The target was a translation elongation factor EFTu/EF1A C-terminal domain-containing protein from Strongyloidea, or possibly one domain of it: MALMSVSSKPLCCHRFVASLFLLSHSASHICVGFQATVCIGSVRQTAAIVDMDRPFLEQGKWATVMFELMSAPEHIRSGTPLILRQGRTKGMGEVINVIED

The starting binder was a 126-residue nanobody: QVQLQESGGGLVQAGGSLTLSCAVSGLTRSLRSMGWFRQAPGKEREFVAAINLLTGRTYYTDSVKGRFTISRDNAKNTVFLQMNSLKPEDTAVYYCAADTKVRLRGLTEESDYAYWGQGTQVTVSS

In silico complex, binder last:
């Protein structure tokens, strides 16, 4: 059993935590400060990585990532699949938890 | 105002088990992390176990891996430390610690925690 709160209610937030698998990336790795388009259900917006559970994320690896939405807060539900895209960079994952404002 | 209440300490023979609990009250912000530290006589306080309540990730010092399990009551601000296969070297005062800051790394240092309990004595006899 997961120790995290399991919530089906979408919450309005600027920040959320997700698992992220980096499918492809240009030359090296991504780290804090990287910006990309995230797609979470009907939400499609630029988000910045503001924290990670490792110093950098390489292609073919997972990380737990904190994203901050750059434009407007959105209603996001834990457990929703996440797609990340920016140029040649592609990633996939899942929202783990939402940080309420 | 914020209070951490440890319980479950006591005297036990080597090889035995104890369950410590820590209840947190008085918080005005969401509990994000909890940890256990211990201090043996004449030694510095050391990290034992922690849980990131935002991600569910757990951390253990090497000497307790496989023997101790940290867990939480999902409905309450309460954390447990299940201690199995206890050794005399586990004798210490055990302290609960808690914090409300959102973070994805750390949790193994005393400076990661703003709130502390008073401690509960665990004594493991040979």
């Amino acid at each position: 059993m997961a120790l995290m709160s399991v919530s089906s209610k979408p919450l309005c937030c600027h920040r959320f935590v997700a698992s992220l698998f980096l499918l492809s990336h240009s030359a090296s790795h991504i780290c804090v400060g990287f910006q990309a388009t995230v797609c979470i259900g009907s939400v499609r917006q630029t988000a910045a990585i503001v924290d990670m559970d490792r110093p950098f994320l390489e292609q073919g690896k997972w990380a737990t990532v904190m994203f901050e939405l750059m434009s407007a807060p959105e209603h996001i539900r834990s457990g929703t699949p996440l797609i990340l895209r920016q140029g040649r960079t592609k990633g996939m994952g899942e929202v783990i938890n939402v940080i309420e404002d | 105002q914020v209070q951490l209440q440890e319980s479950g300490g006591g005297l036990v023979q080597a090889g035995g088990s104890l369950t410590l609990s820590c209840a947190v009250s008085g918080l005005t912000r969401s509990l994000r992390s909890m940890g256990w530290f211990r201090q043996a006589p004449g030694k510095e306080r050391e990290f034992v176990a922690a849980i990131n309540l935002l991600t569910g990730r757990t951390y253990y010092t090497d000497s307790v891996k496989g023997r101790f399990t940290i867990s939480r009551d999902n409905a309450k601000n309460t954390v447990f430390l299940q201690m199995n296969s206890l050794k005399p070297e586990d004798t210490a005062v055990y302290y609960c610690a808690a914090d409300t800051k959102v973070r994805l790394r750390g949790l193994t240092e005393e400076s990661d925690y703003a709130y502390w309990g008073q401690g509960t004595q665990v004594t493991v006899s040979s």

The site combined strand residues of the target, including Val17, Asp51, Met52, Thr64, Val65, Met66, Asn97 and Ile99, with Asp53 in a loop. The nanobody met it through CDR2, where Leu54 lay against the target and Arg57 formed a salt bridge with Asp53, and through Val102, Leu104 and Arg105 of CDR3. Both chains are numbered sequentially, without an antibody numbering scheme.

All structures and outcomes here were computed, and none was measured in an assay. Each variant carried substitutions in the nanobody and was compared with the parent sequence, meaning the best design up to that point.

T55Y, in CDR2, was predicted to weaken binding greatly. Thr55 had only grazed the target's Val17, Thr64 and Ile96, and with tyrosine there the complex could not be modelled with confidence. The space beside these residues probably could not accommodate a large, rigid ring.

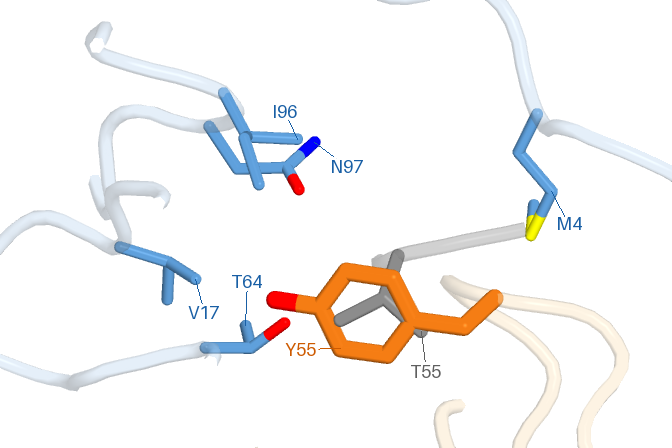
T55Y is shown with the target's Val17, Thr64 and Ile96, with the old side chain gray, the new one orange and target residues blue, as in all the close-ups. Here and below, any dashes link polar atoms that lie close in one sampled model; some don't hold up in repeat predictions, and the text doesn't count them.

L54K, also in CDR2, scored far below the parent sequence. Leu54 had rested against the target's Val17, Asn97 and Ile99 and made a backbone hydrogen bond to Asn97. The lysine variant had no reliable placement, plausibly because it exchanged a branched hydrocarbon for a charged chain on a largely nonpolar patch.

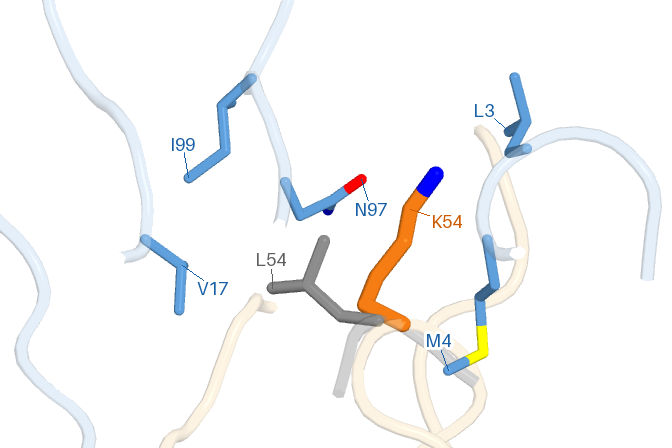
L54K is shown with the target's Val17, Asn97 and Ile99.

L53P, one residue earlier in the loop, was predicted to be harmless. Leu53 had no persistent contact with the target, while proline brushed Asn97 and the nanobody shifted its position. With no net gain, leucine was kept.

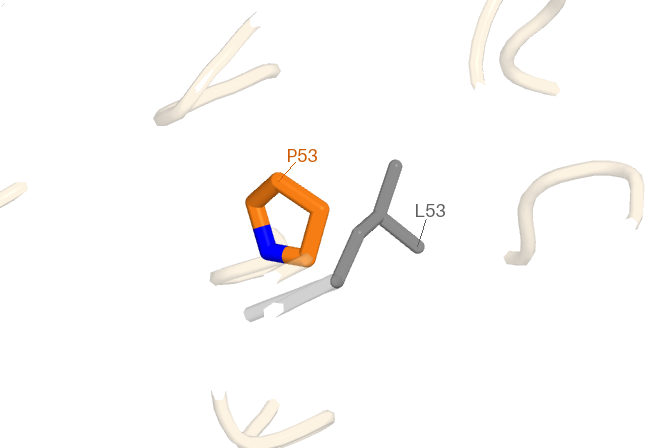
L53P is shown with no target residue close enough to be drawn.

L31I, in CDR1, outperformed the parent sequence in silico. Leu31 had not engaged the target consistently, but isoleucine settled against Leu3 in the target's N-terminal segment. Neighbouring Met4 gained contacts too: the nanobody's Arg32 and Leu54 leaned on it, and framework Arg72 formed a hydrogen bond to its backbone. Leucine and isoleucine are isomers, so the gain probably came from shape, with branching nearer the backbone helping the loop to receive this segment. L31I was carried forward.

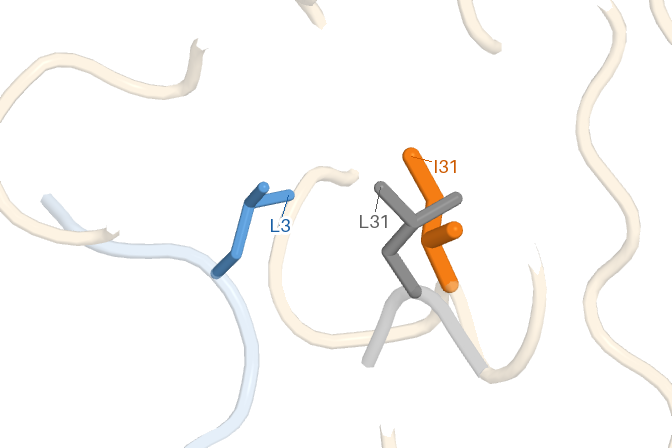
L31I is shown with the target's Leu3.

T55I scored about level with the new parent sequence. Isoleucine turned threonine's glancing contacts with the target's Thr64 and Ile96 into closer packing, and the nanobody's Arg57 gained a hydrogen bond to Thr64. It shares threonine's beta branching, which may explain why it fitted where tyrosine had not. The added contacts brought no clear advantage, and Thr55 stayed.

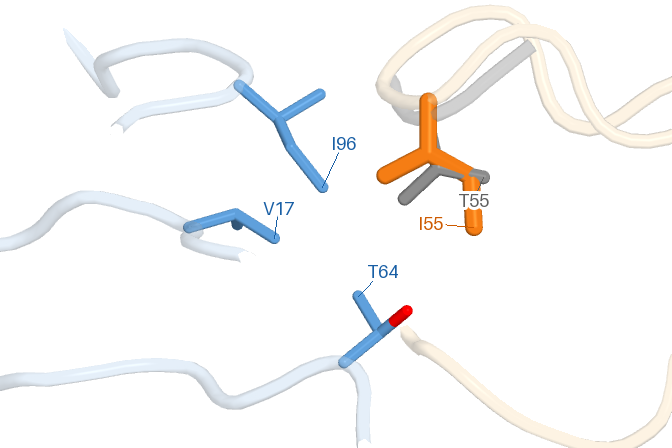
T55I is shown with the target's Val17, Thr64 and Ile96.

L54R was predicted to diminish binding sharply. In this parent sequence Leu54 lay against the target's Met4 and Ile99 and retained its backbone hydrogen bond to Asn97. With arginine, no dependable complex emerged. As with lysine, a long, charged side chain seemed a poor substitute for leucine among these nonpolar groups.

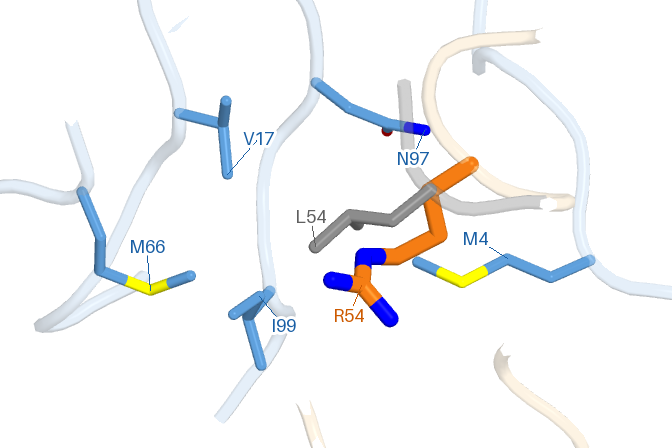
L54R, laid onto the earlier design's pose, is shown with the target's Met4, Val17, Asn97 and Ile99.

L104Q, in CDR3, underperformed by a wide margin in silico. Leu104 had nestled among the target's Val17, Asp51, Met52, Asp53, Thr64, Val65 and Met66, with a backbone hydrogen bond to Asp51. The glutamine variant could not be placed reliably. Although aspartates bordered the pocket, its valines and methionines probably offered too little to compensate an amide for leaving water.

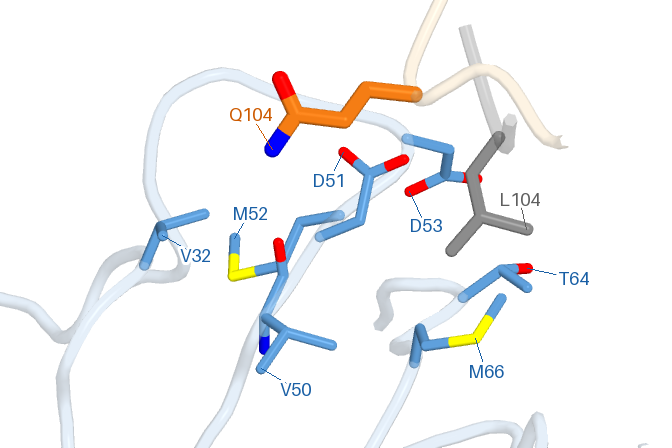
L104Q, laid onto the earlier design's pose, is shown with the target's Asp51, Met52, Asp53, Thr64 and Met66.

L104M was predicted to be harmful, though less severely. Methionine preserved most of leucine's packing, and the nanobody's Thr55 drew closer to the target's Thr64, but the contact with Asp53 and the backbone hydrogen bond to Asp51 were lost. Nonpolar character apparently sufficed to keep the pocket occupied, while leucine's compact fork suited it better than a flexible, unbranched chain.

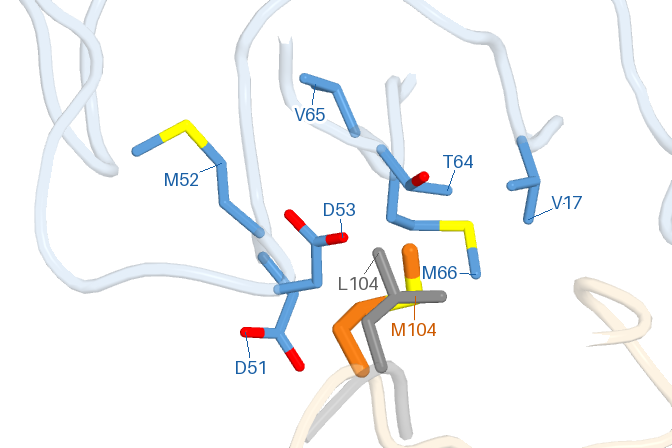
L104M is shown with the target's Val17, Asp51, Met52, Asp53, Thr64, Val65 and Met66.

R105W, at the next CDR3 position, scored far below the parent sequence. Arg105 had lain along the target's Met52, Asp53 and Arg54, whereas tryptophan left the arrangement of the chains uncertain. Arginine can bend along a surface and brings positive charge near Asp53, although no salt bridge was modelled from this position. Either the loss of that charge or the bulk of the indole could have been responsible.

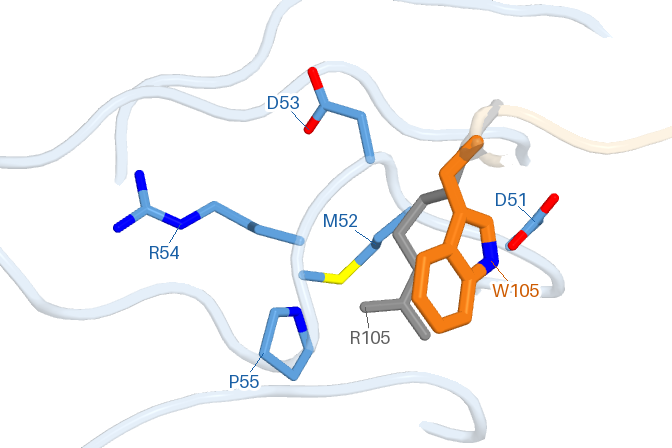
R105W is shown with the target's Met52, Asp53, Arg54 and Pro55.

L53Q was predicted to weaken binding greatly. In the Ile31 background, Leu53 made light contact with the target's Leu3, Met4 and Asn97, and glutamine yielded no trustworthy complex. Such slight contacts do not readily explain so large an effect. A polar amide may have been unwelcome beside the newly engaged Leu3 and Met4; the tolerated proline was nonpolar, and had been tried before that segment was recruited.

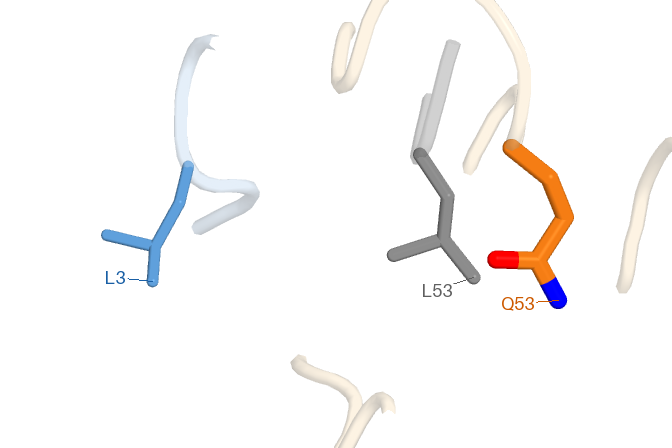
L53Q is shown with the target's Leu3.

G26T, T55K and L104Y together underperformed heavily in silico. Gly26 in CDR1 had no lasting target contact, Thr55 skimmed the target's Val17, Thr64 and Ile96, and Leu104 filled the pocket around Met52 and Met66. The variant had no well-defined binding geometry. An oversized ring in that pocket was a plausible cause, as was a charge at position 55, but the three effects could not be separated.

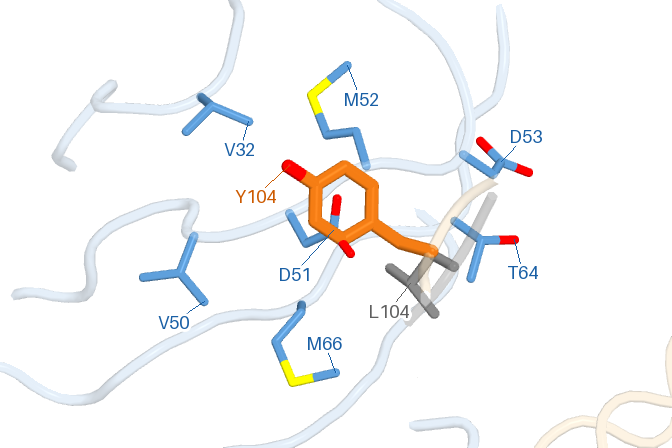
L104Y, laid onto the earlier design's pose, is shown with the target's Asp51, Met52, Asp53, Thr64 and Met66.

G26Y, L54P and R103N in combination were predicted to be very harmful. Gly26 had made no regular contact and Arg103 in CDR3 had only brushed the target's Asp51, while Leu54 had engaged Met4, Asn97 and Ile99. No convincing complex was obtained. Proline lacks both leucine's reach and a backbone NH, making it a reasonable suspect, though it was never tried alone at this position.

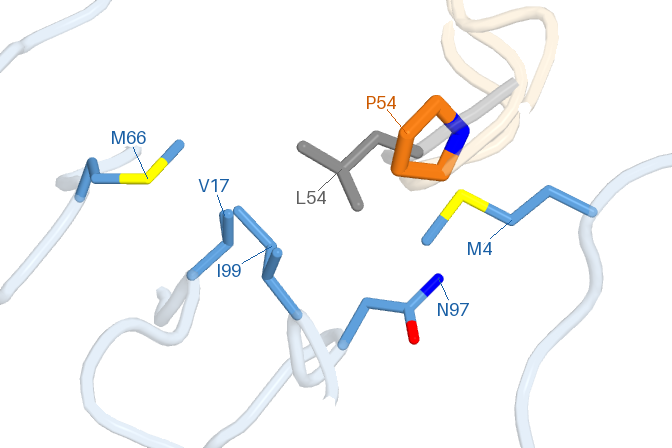
L54P, laid onto the earlier design's pose, is shown with the target's Met4, Val17, Asn97 and Ile99.

L104S was predicted to diminish binding severely. In place of leucine's extensive packing against the target's Val17, Met52, Val65, Met66 and their neighbours, serine gave no interpretable interface. Being small and polar, it would probably have left the pocket underfilled. Of the single substitutions here, only nonpolar methionine had preserved a well-defined complex.

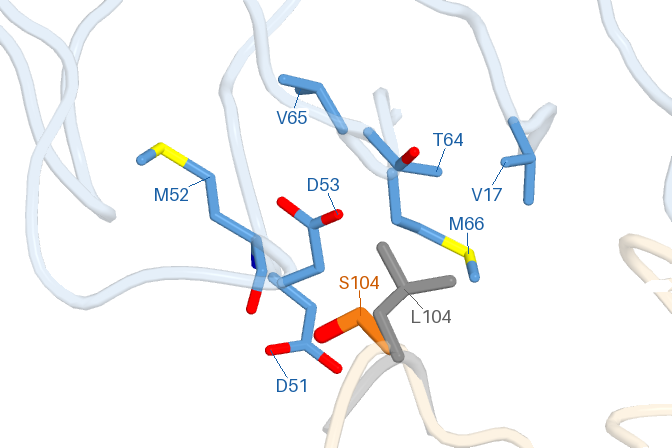
L104S, laid onto the earlier design's pose, is shown with the target's Val17, Met52, Val65 and Met66.

L54A scored far below the parent sequence. Alanine removed most of the side chain that had reached the target's Met4 and Ile99, and the nanobody could no longer be positioned with confidence. Because alanine is neutral and can make the same backbone hydrogen bonds, charge was unlikely to be the whole explanation for the lysine and arginine results. The position appeared to need leucine's nonpolar volume.

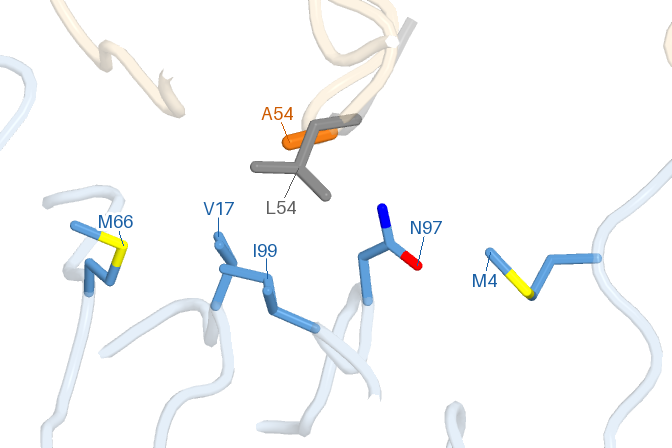
L54A is shown with the target's Met4, Val17, Asn97 and Ile99.

R32Y, T55I and A114S together were predicted to strengthen binding. Tyr32 in CDR1 rested on the target's Met4 as arginine had, now offering an aromatic face, a common partner for methionine. Ile55 fitted against Val17, Thr64 and Ile96, which threonine had only skimmed. Position 114 in CDR3 had no stable target contact with either side chain.

Elsewhere, the nanobody's Leu27 met the target's Met1 and Ala2, and Ile31 formed a main-chain hydrogen bond with the backbone of Ala2. A firmer hold on the N-terminal segment may have underlain the gain. T55I alone had been neutral, but the credit could not be assigned to any one substitution, and all three were carried forward.

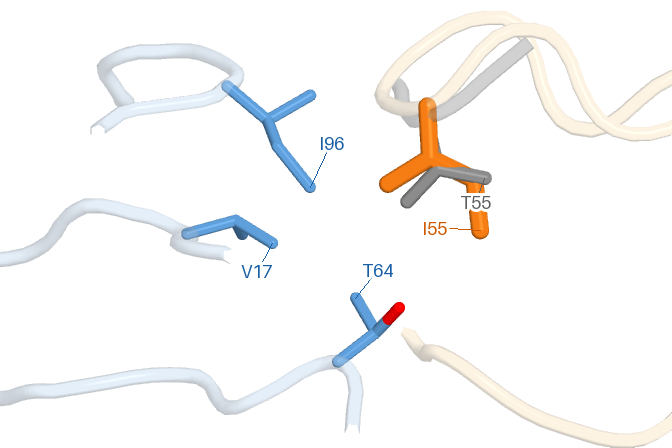
T55I is shown with the target's Val17, Thr64 and Ile96.

S30R, in CDR1, was predicted to boost binding. Ser30 had made only marginal contact with the target's Met1 and Ala2, whereas arginine lay against Met4. No salt bridge was modelled, so the benefit probably came from the long side chain covering more of the methionine. Arg30 joined the parent sequence.

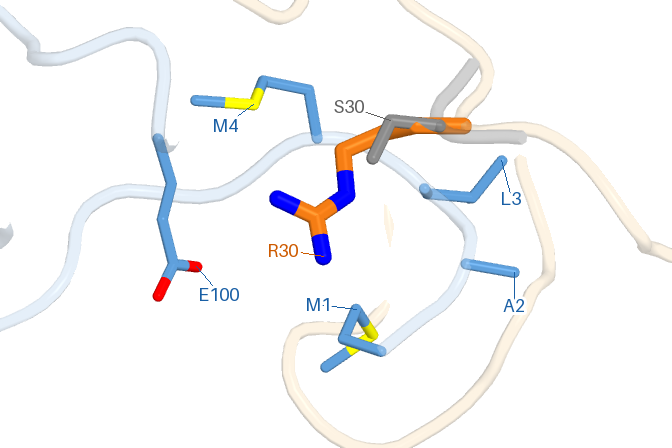
S30R is shown with the target's Met1, Ala2, Leu3, Met4 and Glu100.

T108N, in CDR3, was predicted to be harmless. Neither threonine nor asparagine engaged the target consistently, and an exchange of small polar residues outside the interface would be expected to matter little. Thr108 was retained.

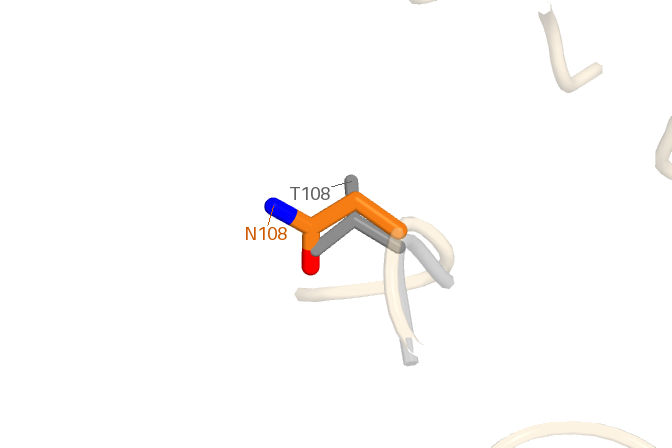
T108N is shown with no target residue close enough to be drawn.

I31L underperformed greatly in silico. Ile31 had lain against the target's Leu3 and formed backbone-to-backbone hydrogen bonds with Ala2 and Met4. Restoring leucine abolished these contacts and shifted the nanobody. Its Leu27 left Ala2, and Arg30 and Tyr32 left Met4. Arg30 found hydrogen bonds to the target's Asn97 and the backbone of Val98, but these did not compensate. The surrounding CDR1 contacts therefore seemed to depend on isoleucine holding the N-terminal segment in place, and Ile31 was kept.

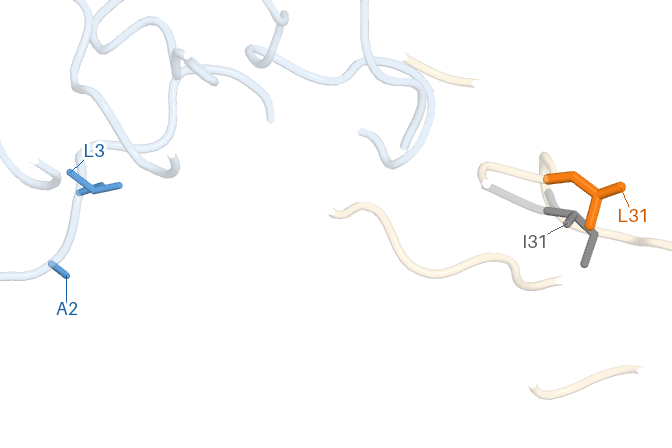
I31L is shown with the target's Ala2 and Leu3.

The best design overall carried S30R, L31I, R32Y, T55I and A114S. It scored far above the starting nanobody, and its interface was predicted with confidence: QVQLQESGGGLVQAGGSLTLSCAVSGLTRRIYSMGWFRQAPGKEREFVAAINLLIGRTYYTDSVKGRFTISRDNAKNTVFLQMNSLKPEDTAVYYCAADTKVRLRGLTEESDYSYWGQGTQVTVSS

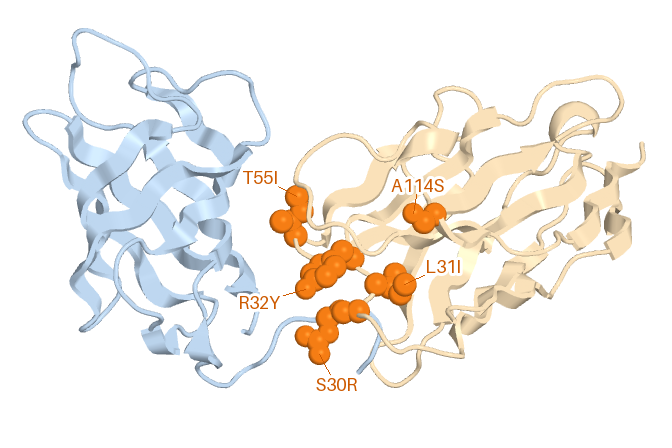
The whole final complex is shown with the target pale blue, the binder pale orange and the side chains that differ from the start as orange spheres.

Against this target, the predictions favored two nonpolar anchors on the binder. Leu104 filled the pocket formed by the target's Val17, Val65, Met66, Thr64 and the stretch from Asp51 to Asp53, and Leu54 bridged Met4, Val17, Asn97 and Ile99. No replacement tried at either position matched leucine. Around these anchors, the binder's Val102 covered Met66 and Ile99, Arg57 paired with Asp53 and hydrogen-bonded to Thr64, and Arg105 lay against Asp53. Position 55 accepted a compact, beta-branched residue, either threonine or isoleucine.

The predicted gains accompanied a growing hold on the target's N-terminal segment. The binder's Ile31 was central, contacting Leu3 and pairing with the backbone of Ala2 and Met4. Arg30 and Tyr32 supplied long or broad side chains against Met4, while Val24, Leu27 and Leu53 added nonpolar surface along the segment, and framework Arg72 and Asn77 hydrogen-bonded to its backbone.

The predictions disfavored charged or small residues at binder position 54, polar residues or even methionine at 104, tyrosine at 55, tryptophan at 105 and glutamine at 53. They also disfavored leucine at 31, where the placement of one methyl group made a large computed difference.